Redesigning a nanobody against a Sedimentisphaera nucleotidyltransferase domain

The target's only cysteine sits on a beta strand, in a site it shares with two aspartates and a phenylalanine, bordered by a helix and a long loop. The protein is a polymerase beta nucleotidyltransferase domain-containing protein from Sedimentisphaera, possibly just one domain of it. Every structure and binding effect here is computed, not measured.

Target: MNKITIEQLNTIKGIFQKNLPGSEIRFFAEGESLPELSPGLDLVLMGDSEPDKKILKQIKKELADQMPFSVDICIWAKLPDELRQAMIKKIKKI

Starting nanobody: QVQLVESGGGLVQAGGSLRLSCAASGIRFILQFLAWYRQDPGKQRALVARISPWGTTRYDDSVKGRFTISRDNAKNTVHLQMNSLKPEDTAVYYCNAEDLLTKREYWGQGTQVTVSS

In silico complex, binder last:
Amino acid sequence: MNKITIEQLNTIKGIFQKNLPGSEIRFFAEGESLPELSPGLDLVLMGDSEPDKKILKQIKKELADQMPFSVDICIWAKLPDELRQAMIKKIKKI
Amino acid sequence: QVQLVESGGGLVQAGGSLRLSCAASGIRFILQFLAWYRQDPGKQRALVARISPWGTTRYDDSVKGRFTISRDNAKNTVHLQMNSLKPEDTAVYYCNAEDLLTKREYWGQGTQVTVSS
Repeated sequence: MNKITIEQLNTIKGIFQKNLPGSEIRFFAEGESLPELSPGLDLVLMGDSEPDKKILKQIKKELADQMPFSVDICIWAKLPDELRQAMIKKIKKI
Repeated sequence: QVQLVESGGGLVQAGGSLRLSCAASGIRFILQFLAWYRQDPGKQRALVARISPWGTTRYDDSVKGRFTISRDNAKNTVHLQMNSLKPEDTAVYYCNAEDLLTKREYWGQGTQVTVSS
């Protein structure tokens, strides 16, 4: 798997818009450059608070059902400041 | 200079346990995806377990429920607790780090795990 398609990106956006309207999702600029041995996409859910755990579980289920690769979700609100400062200029809105 | 140094490998009877450790230096540890890979003779390395900078874990199906990956950001170490070991777990195990921002990968030299029946 080389790059995430526009169709896959739109599907991801749709899943978040349905389950968590108004949410902002970012990824790393070279996030599509997945390791051949263990391909996966890392998304960052922006915001000041952790979403409802049941909602997050549903989002993860829908991503797993509809994407041919693993998707991991980083919750921005839970990150230590050091990690946020390192990440903020390197993550881009989907 | 980056160093990843594995330890904890060895010979163990089936059903036993081992704890692999990987000490990292020269990298920004908090930014790393950390992983354990295994390599069988003549095959490519395969992911066994992975832990993100934010603590989310991922496992190969064959080790779920038996192996646990963990990280200690204060000591710059990543661990693989291997329980209920089987002869088919025999392999060279490698520590891997991938920087979340630059995507640079670093590898250890490997540690042999041998599980006898």

Numbering runs sequentially along each chain, with no antibody scheme. Each round makes replacements in the template, the best binder so far.

Round 1. For the binder carrying Pro53Phe, Trp54Tyr and Leu100Val, predicted association is strongly disfavored relative to the template. In CDR2, Pro53 rests on target Leu83 and Trp54 on target Asp42 and Cys74, while CDR3's Leu100 meets target Phe28 and Met87. The variant has no reliable pose, so we cannot tell which disturbance matters.

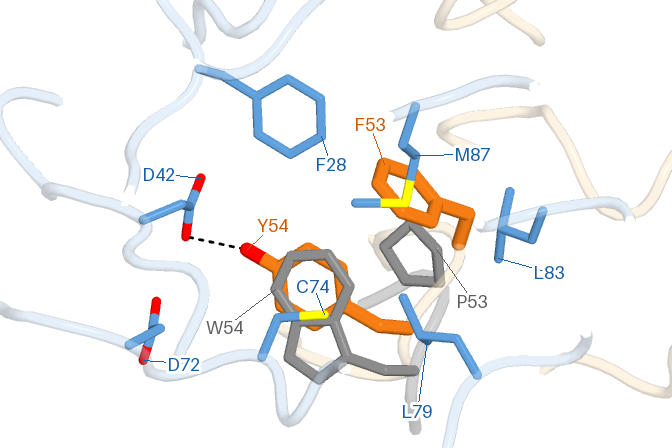
Trp54Tyr and Pro53Phe near target Asp42, Cys74 and Leu83, with old side chains gray, new ones orange and target residues blue. Only one of the repeated predictions is pictured each time, with dashes for its possible hydrogen bonds; the discussion ignores those that don't recur across predictions.

Round 2. The modelled grip of the Trp54Phe variant tightens, and it becomes the template. The smaller ring keeps target Asp42 and Cys74 and adds Phe28 and Met87, plausibly settling better among these hydrophobic side chains. The whole binder shifts, bringing its Leu31 onto target Leu83 and its Phe33 onto target Phe28, although its Arg50 loses a salt bridge to Asp42.

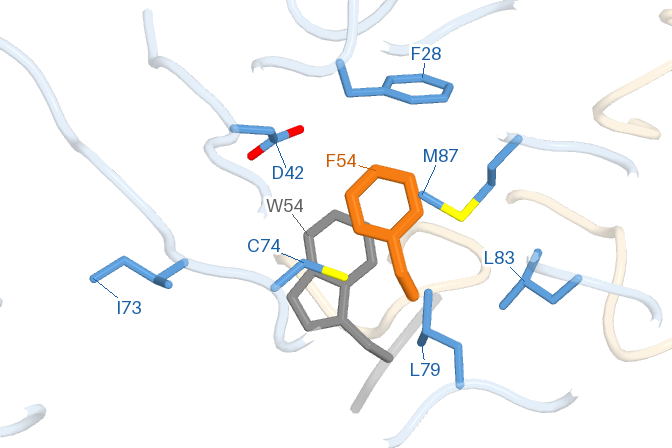
Trp54Phe among target Phe28, Asp42, Cys74 and Met87.

Round 3. With Ile30Trp, Thr56Pro and Leu100Val, much predicted affinity is lost. In the template, Ile30 lies against target Glu82, Thr56 hydrogen-bonds to target Asp42, and Leu100 touches target Phe28, Ala86 and Lys90. No dependable pose emerges, and the added bulk, the proline's constraint and the shortened side chain are all suspects.

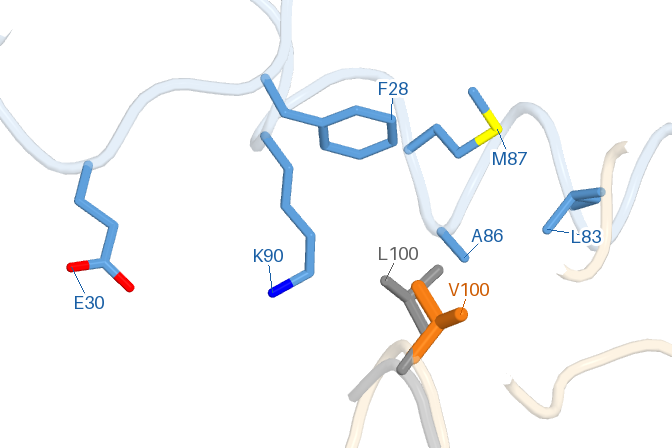
Leu100Val near target Phe28, Ala86 and Lys90.

Round 4. With Arg58Met applied, binding is presumably much reduced. This CDR2 arginine lies along the target loop and forms salt bridges with both Asp42 and Asp72. The variant cannot be placed with confidence. Methionine is long but neutral, so I infer that this template needs a positive charge facing the aspartates.

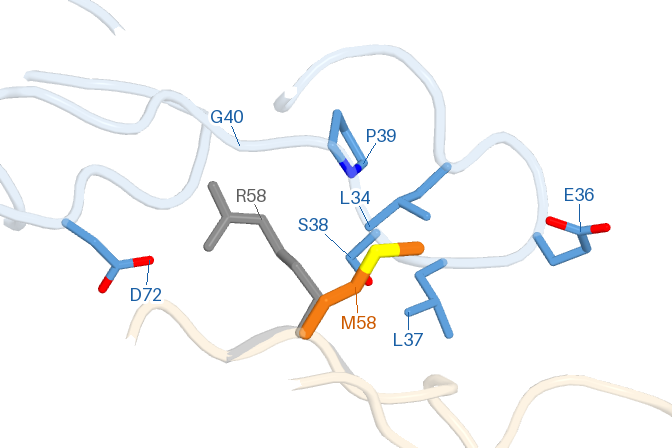
Arg58Met, laid onto the template's pose, near target Leu34, Leu37 and Asp72.

Round 5. Ile30Val weakens predicted binding. The shorter CDR1 side chain keeps target Glu82 and adds Pro80, while framework Leu47 loses target Glu36. These small changes do not clearly explain the decline.

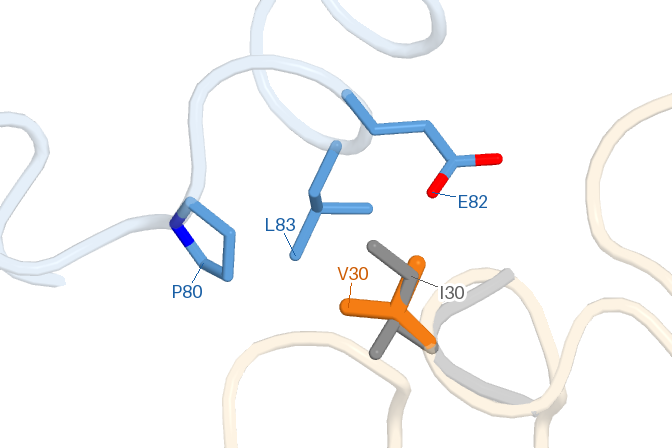
Ile30Val beside target Pro80 and Glu82.

Round 6. Next come Arg28Lys, Thr56Arg and Arg58Tyr, and this binder is predicted to bind more weakly than the template. Lys28 pairs with target Glu82, and Arg56 takes over the bridges to both aspartates, but Tyr58 only grazes the target loop. The pose moves, and binder Phe33 leaves target Phe28. New salt bridges apparently do not guarantee a better fit.

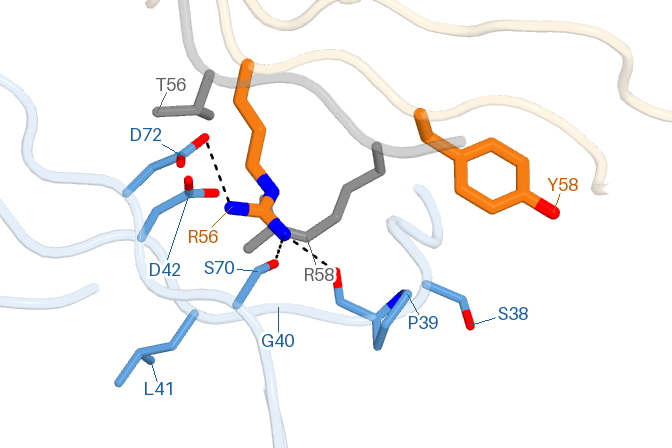
Thr56Arg and Arg58Tyr near target Ser38, Pro39, Asp42 and Asp72.

Round 7. For the binder carrying Leu101Phe, computed association is heavily disfavored. The CDR3 leucine rests on Ala86 of the target helix, and the variant yields no trustworthy pose. The ring may be hard to accommodate in this particular template, but there are no contacts to confirm that.

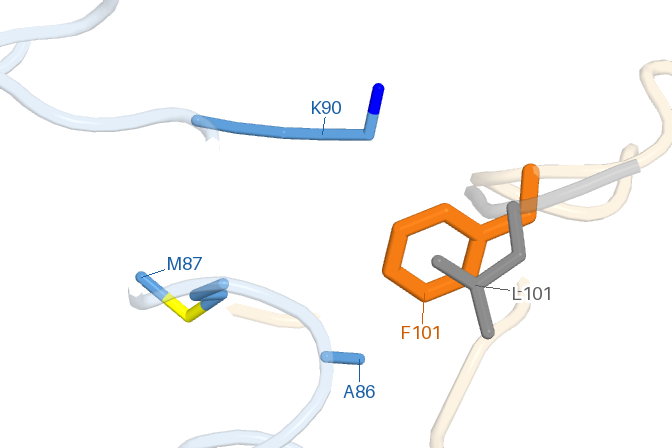
Leu101Phe near target Ala86, Met87 and Lys90.

Round 8. The predicted grip of the Ser52Lys variant neither tightens nor loosens. Serine has no steady partner, whereas lysine reaches from CDR2 to form salt bridges with target Glu30 and Asp42. Binder Thr56 and Asp61 lose their hydrogen bonds to target Asp42 and Ser38, so this looks like an even trade. The template keeps serine.

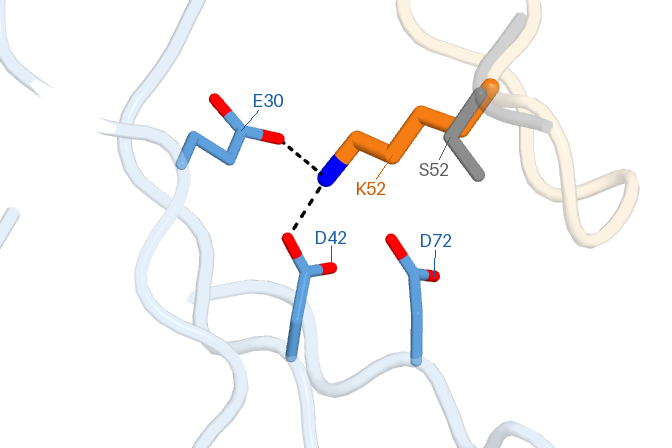
Ser52Lys near target Glu30, Asp42 and Asp72.

Round 9. As a result of Ile30Leu, Tyr59Leu and Leu100Gln, computed affinity falls sharply. Leu30 moves from target Glu82 to Pro80, and position 59 stays marginal. Gln100 gives up the leucine's packing and makes just a backbone hydrogen bond to target Lys90, while binder Arg58 loses its bridge to Asp72. A polar amide probably suits this greasy patch poorly, though its effect is not isolated.

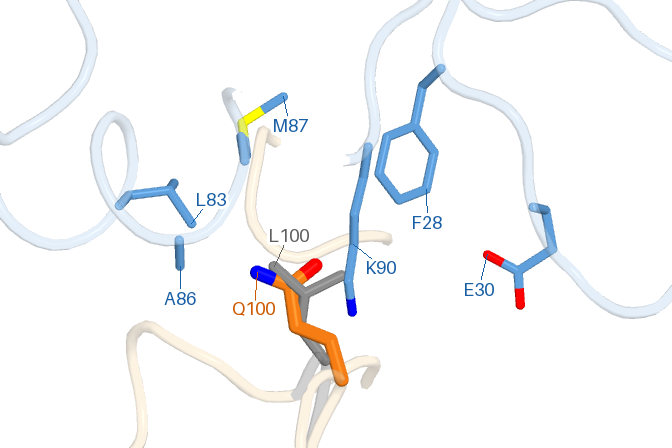
Leu100Gln near target Phe28, Ala86 and Lys90.

Round 10. With Thr56Gly applied, binding is presumably maintained, and the template stands. Glycine loses the hydrogen bond to target Asp42 and hardly reaches either aspartate. Neighboring Thr57 gains a backbone hydrogen bond to target Asp72, which may compensate.

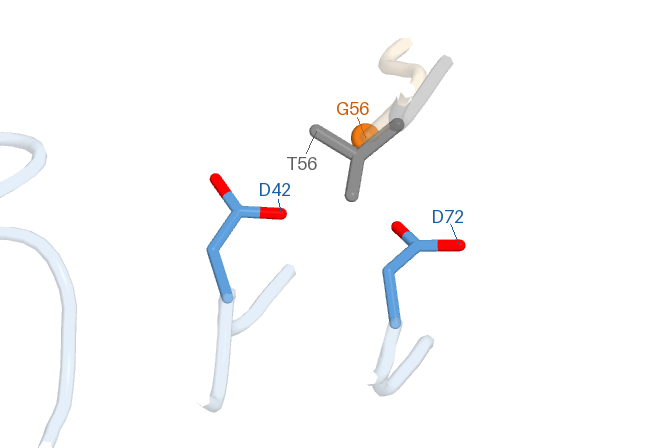
Thr56Gly beside target Asp42 and Asp72.

Round 11. Arg50Lys greatly weakens modelled binding, despite conserving the charge. The CDR2 side chain trades target Leu34 for Pro35, while binder Phe33, Leu47 and Phe54 lose target Phe28, Glu36 and Asp42, respectively. Arginine's broad, flat end may support the surrounding packing in a way lysine cannot.

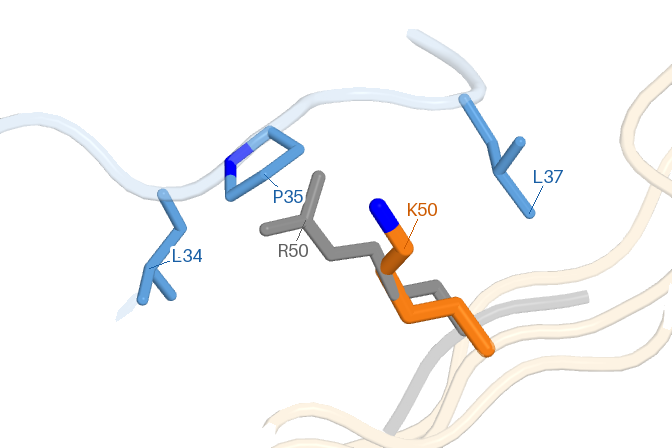
Arg50Lys near target Leu34, Pro35 and Leu37.

Round 12. Ile30Val, Ser52Lys and Phe54Trp together give a binder predicted to bind more strongly, and all three are carried forward. Val30 stays on target Glu82, and Lys52 bridges Asp42 and Asp72 as binder Thr56 releases Asp42. Trp54 keeps the phenylalanine's partners and adds a hydrogen bond to Asp72, something a phenyl ring cannot offer. Earlier, valine alone cost something, lysine alone was neutral and phenylalanine beat tryptophan, so the gain seems to belong to the combination.

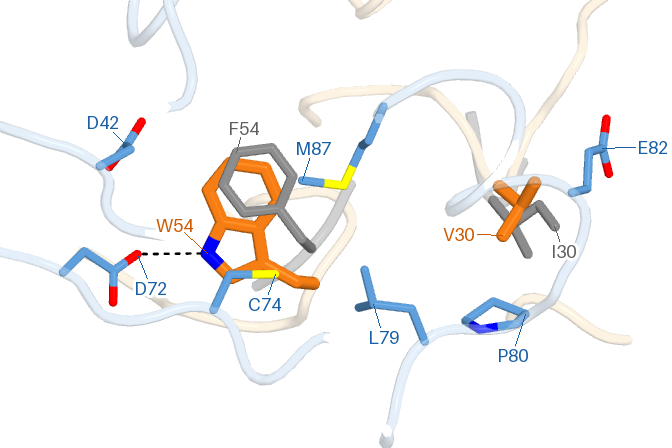
Phe54Trp and Ile30Val near target Asp42, Asp72, Cys74 and Glu82.

Round 13. For the binder carrying Arg58Lys, predicted association is on par with the template, which keeps arginine. That arginine now touches only target Leu37, and lysine does likewise, adding a hydrogen bond to its backbone. With Lys52 serving the aspartates, position 58 probably matters less.

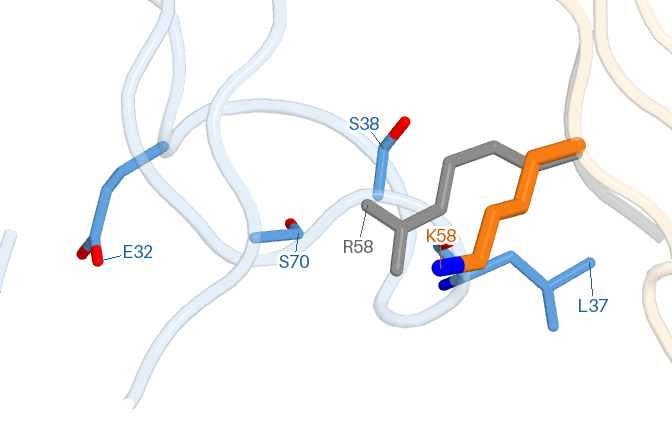
Arg58Lys near target Leu37 and Ser38.

Round 14. The computed grip of the Glu98Met variant tightens, making it the new template. The CDR3 glutamate's hydrogen bond to target Ser33 gives way to methionine lying against Leu37. Binder Phe33 also gains target Leu34 and Leu37, although the binder's Tyr37 and Leu47 lose their hold on those leucines. A neutral, flexible side chain plausibly suits a loop bearing both leucines and glutamates better than another acid does.

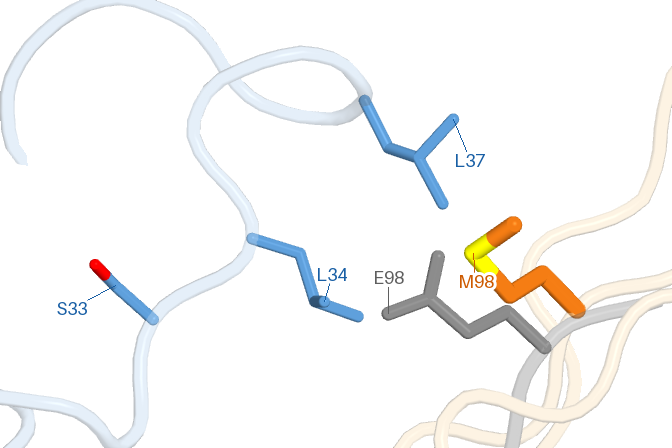
Glu98Met beside target Ser33, Leu34 and Leu37.

Round 15. As a result of Leu31Ala, Phe33Tyr and Pro53Met, predicted affinity is lost. Leu31 spans Glu82, Leu83 and Ala86 on the target helix, whereas alanine only brushes Leu83. Tyr33 keeps the loop leucines and Met53 keeps Leu83, so the truncation is the likeliest cause, though it is not tested alone.

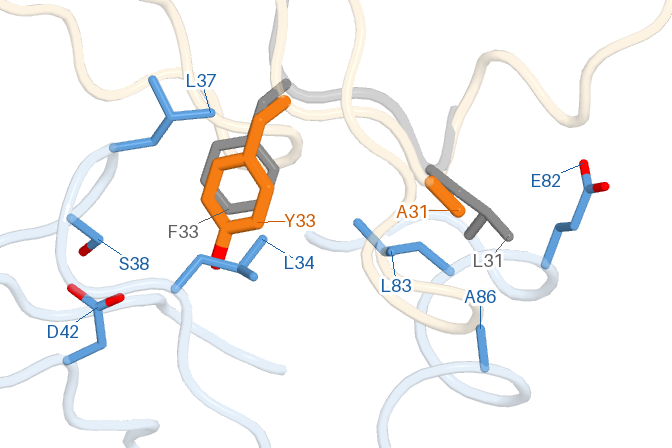
Phe33Tyr and Leu31Ala near target Leu34, Leu37, Leu83 and Ala86.

Round 16. With Arg58Tyr applied, binding is presumably maintained, and the template is unchanged. Arginine here touches only target Pro39, and tyrosine finds no steady partner. Unlike in round 4, the charge is dispensable, consistent with Lys52 having taken over its job.

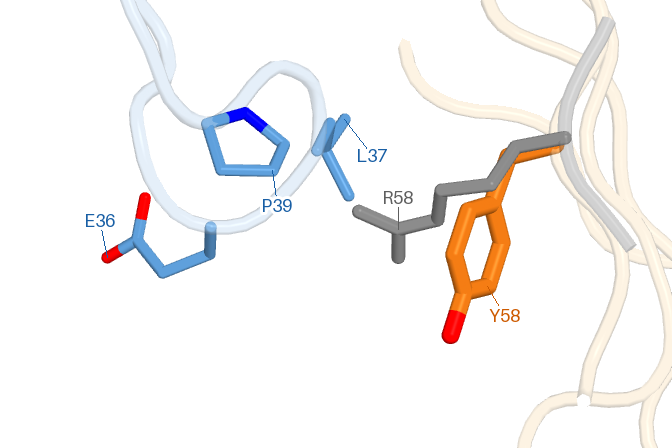
Arg58Tyr near target Glu36, Leu37 and Pro39.

Round 17. Arg50Tyr, Asp99Leu and Leu101Phe leave predicted binding about the same and are not kept. Tyr50 holds target Leu37, and Leu99 has no lasting contact. Phe101 leaves target Ala86, keeps Lys90 and reaches Phe28, Glu32 and Met87. Binder Phe33 and Met98 lose Leu37, perhaps cancelling any gain. The ring that proved costly in round 7 is accommodated in this setting.

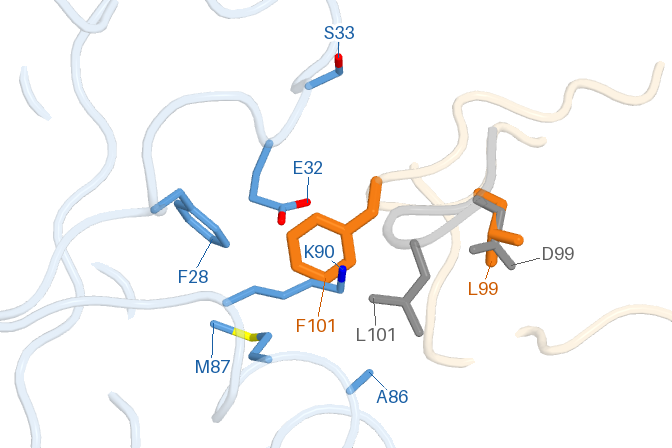
Leu101Phe and Asp99Leu near target Phe28, Glu32, Met87 and Lys90.

Round 18. With Lys103Asn, the binder is expected to bind as strongly as the template, which keeps lysine. The shorter CDR3 side chain loses target Leu34, as does binder Phe33. Meanwhile binder Leu100 gains target Ala86 and Met87, which may balance the loss.

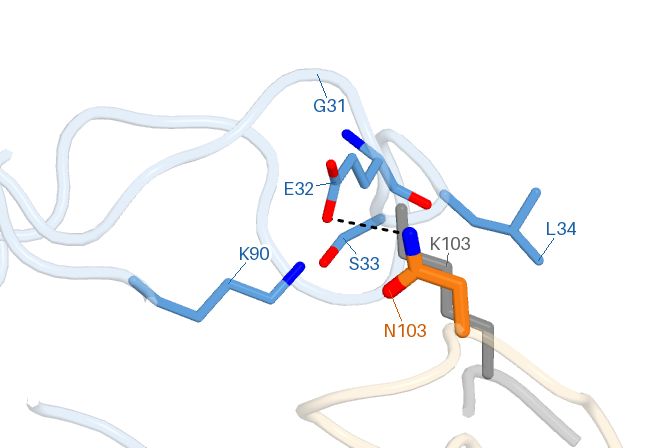
Lys103Asn near target Glu32, Ser33, Leu34 and Lys90.

Round 19. For the binder carrying Arg28Met, modelled association is on par with the template, so arginine stays. Both side chains merely skim target Glu82, suggesting that this CDR1 charge contributes little.

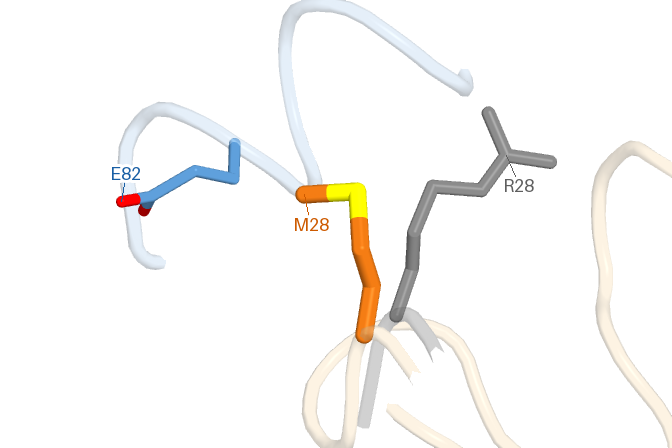
Arg28Met beside target Glu82.

The best design is the template from round 14. It differs from the start by Ile30Val, Ser52Lys and Glu98Met, is predicted to bind far better, and has a confidently modelled interface.

Final nanobody: QVQLVESGGGLVQAGGSLRLSCAASGIRFVLQFLAWYRQDPGKQRALVARIKPWGTTRYDDSVKGRFTISRDNAKNTVHLQMNSLKPEDTAVYYCNAMDLLTKREYWGQGTQVTVSS

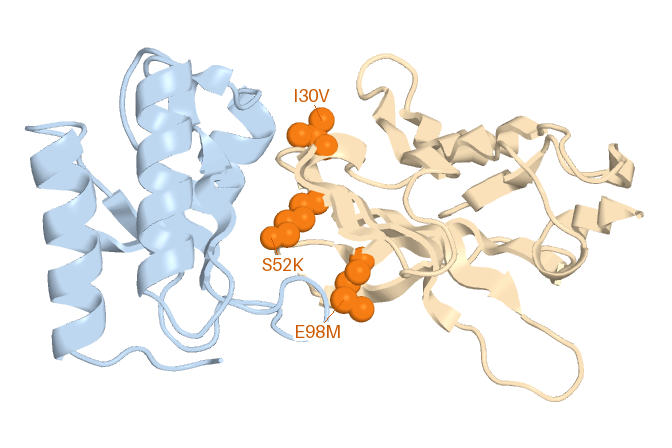
The final complex, with the target pale blue, the binder pale orange and side chains that differ from the start as orange spheres.

The predictions favor a positive charge facing target Asp42 and Asp72, supplied here by binder Lys52, with an aromatic at 54 against target Phe28 and Cys74. Alongside that lysine and Val30, tryptophan serves well and also hydrogen-bonds to Asp72. On either side they favor hydrophobic packing: binder Leu31, Pro53 and Leu101 on the target helix, and Phe33 and Met98 on the loop leucines. Binder positions 28 and 103 look tolerant, as does 58 once Lys52 is present.

They argue against leaving the aspartates without a positive partner, keeping an acid at 98, or putting lysine at 50. Shrinking Leu31 or replacing Leu100 also looks risky, though both are seen only in combinations. Replacements at 30, 52, 54, 58 and 101 fare differently in different settings, so each is best judged with its neighbors.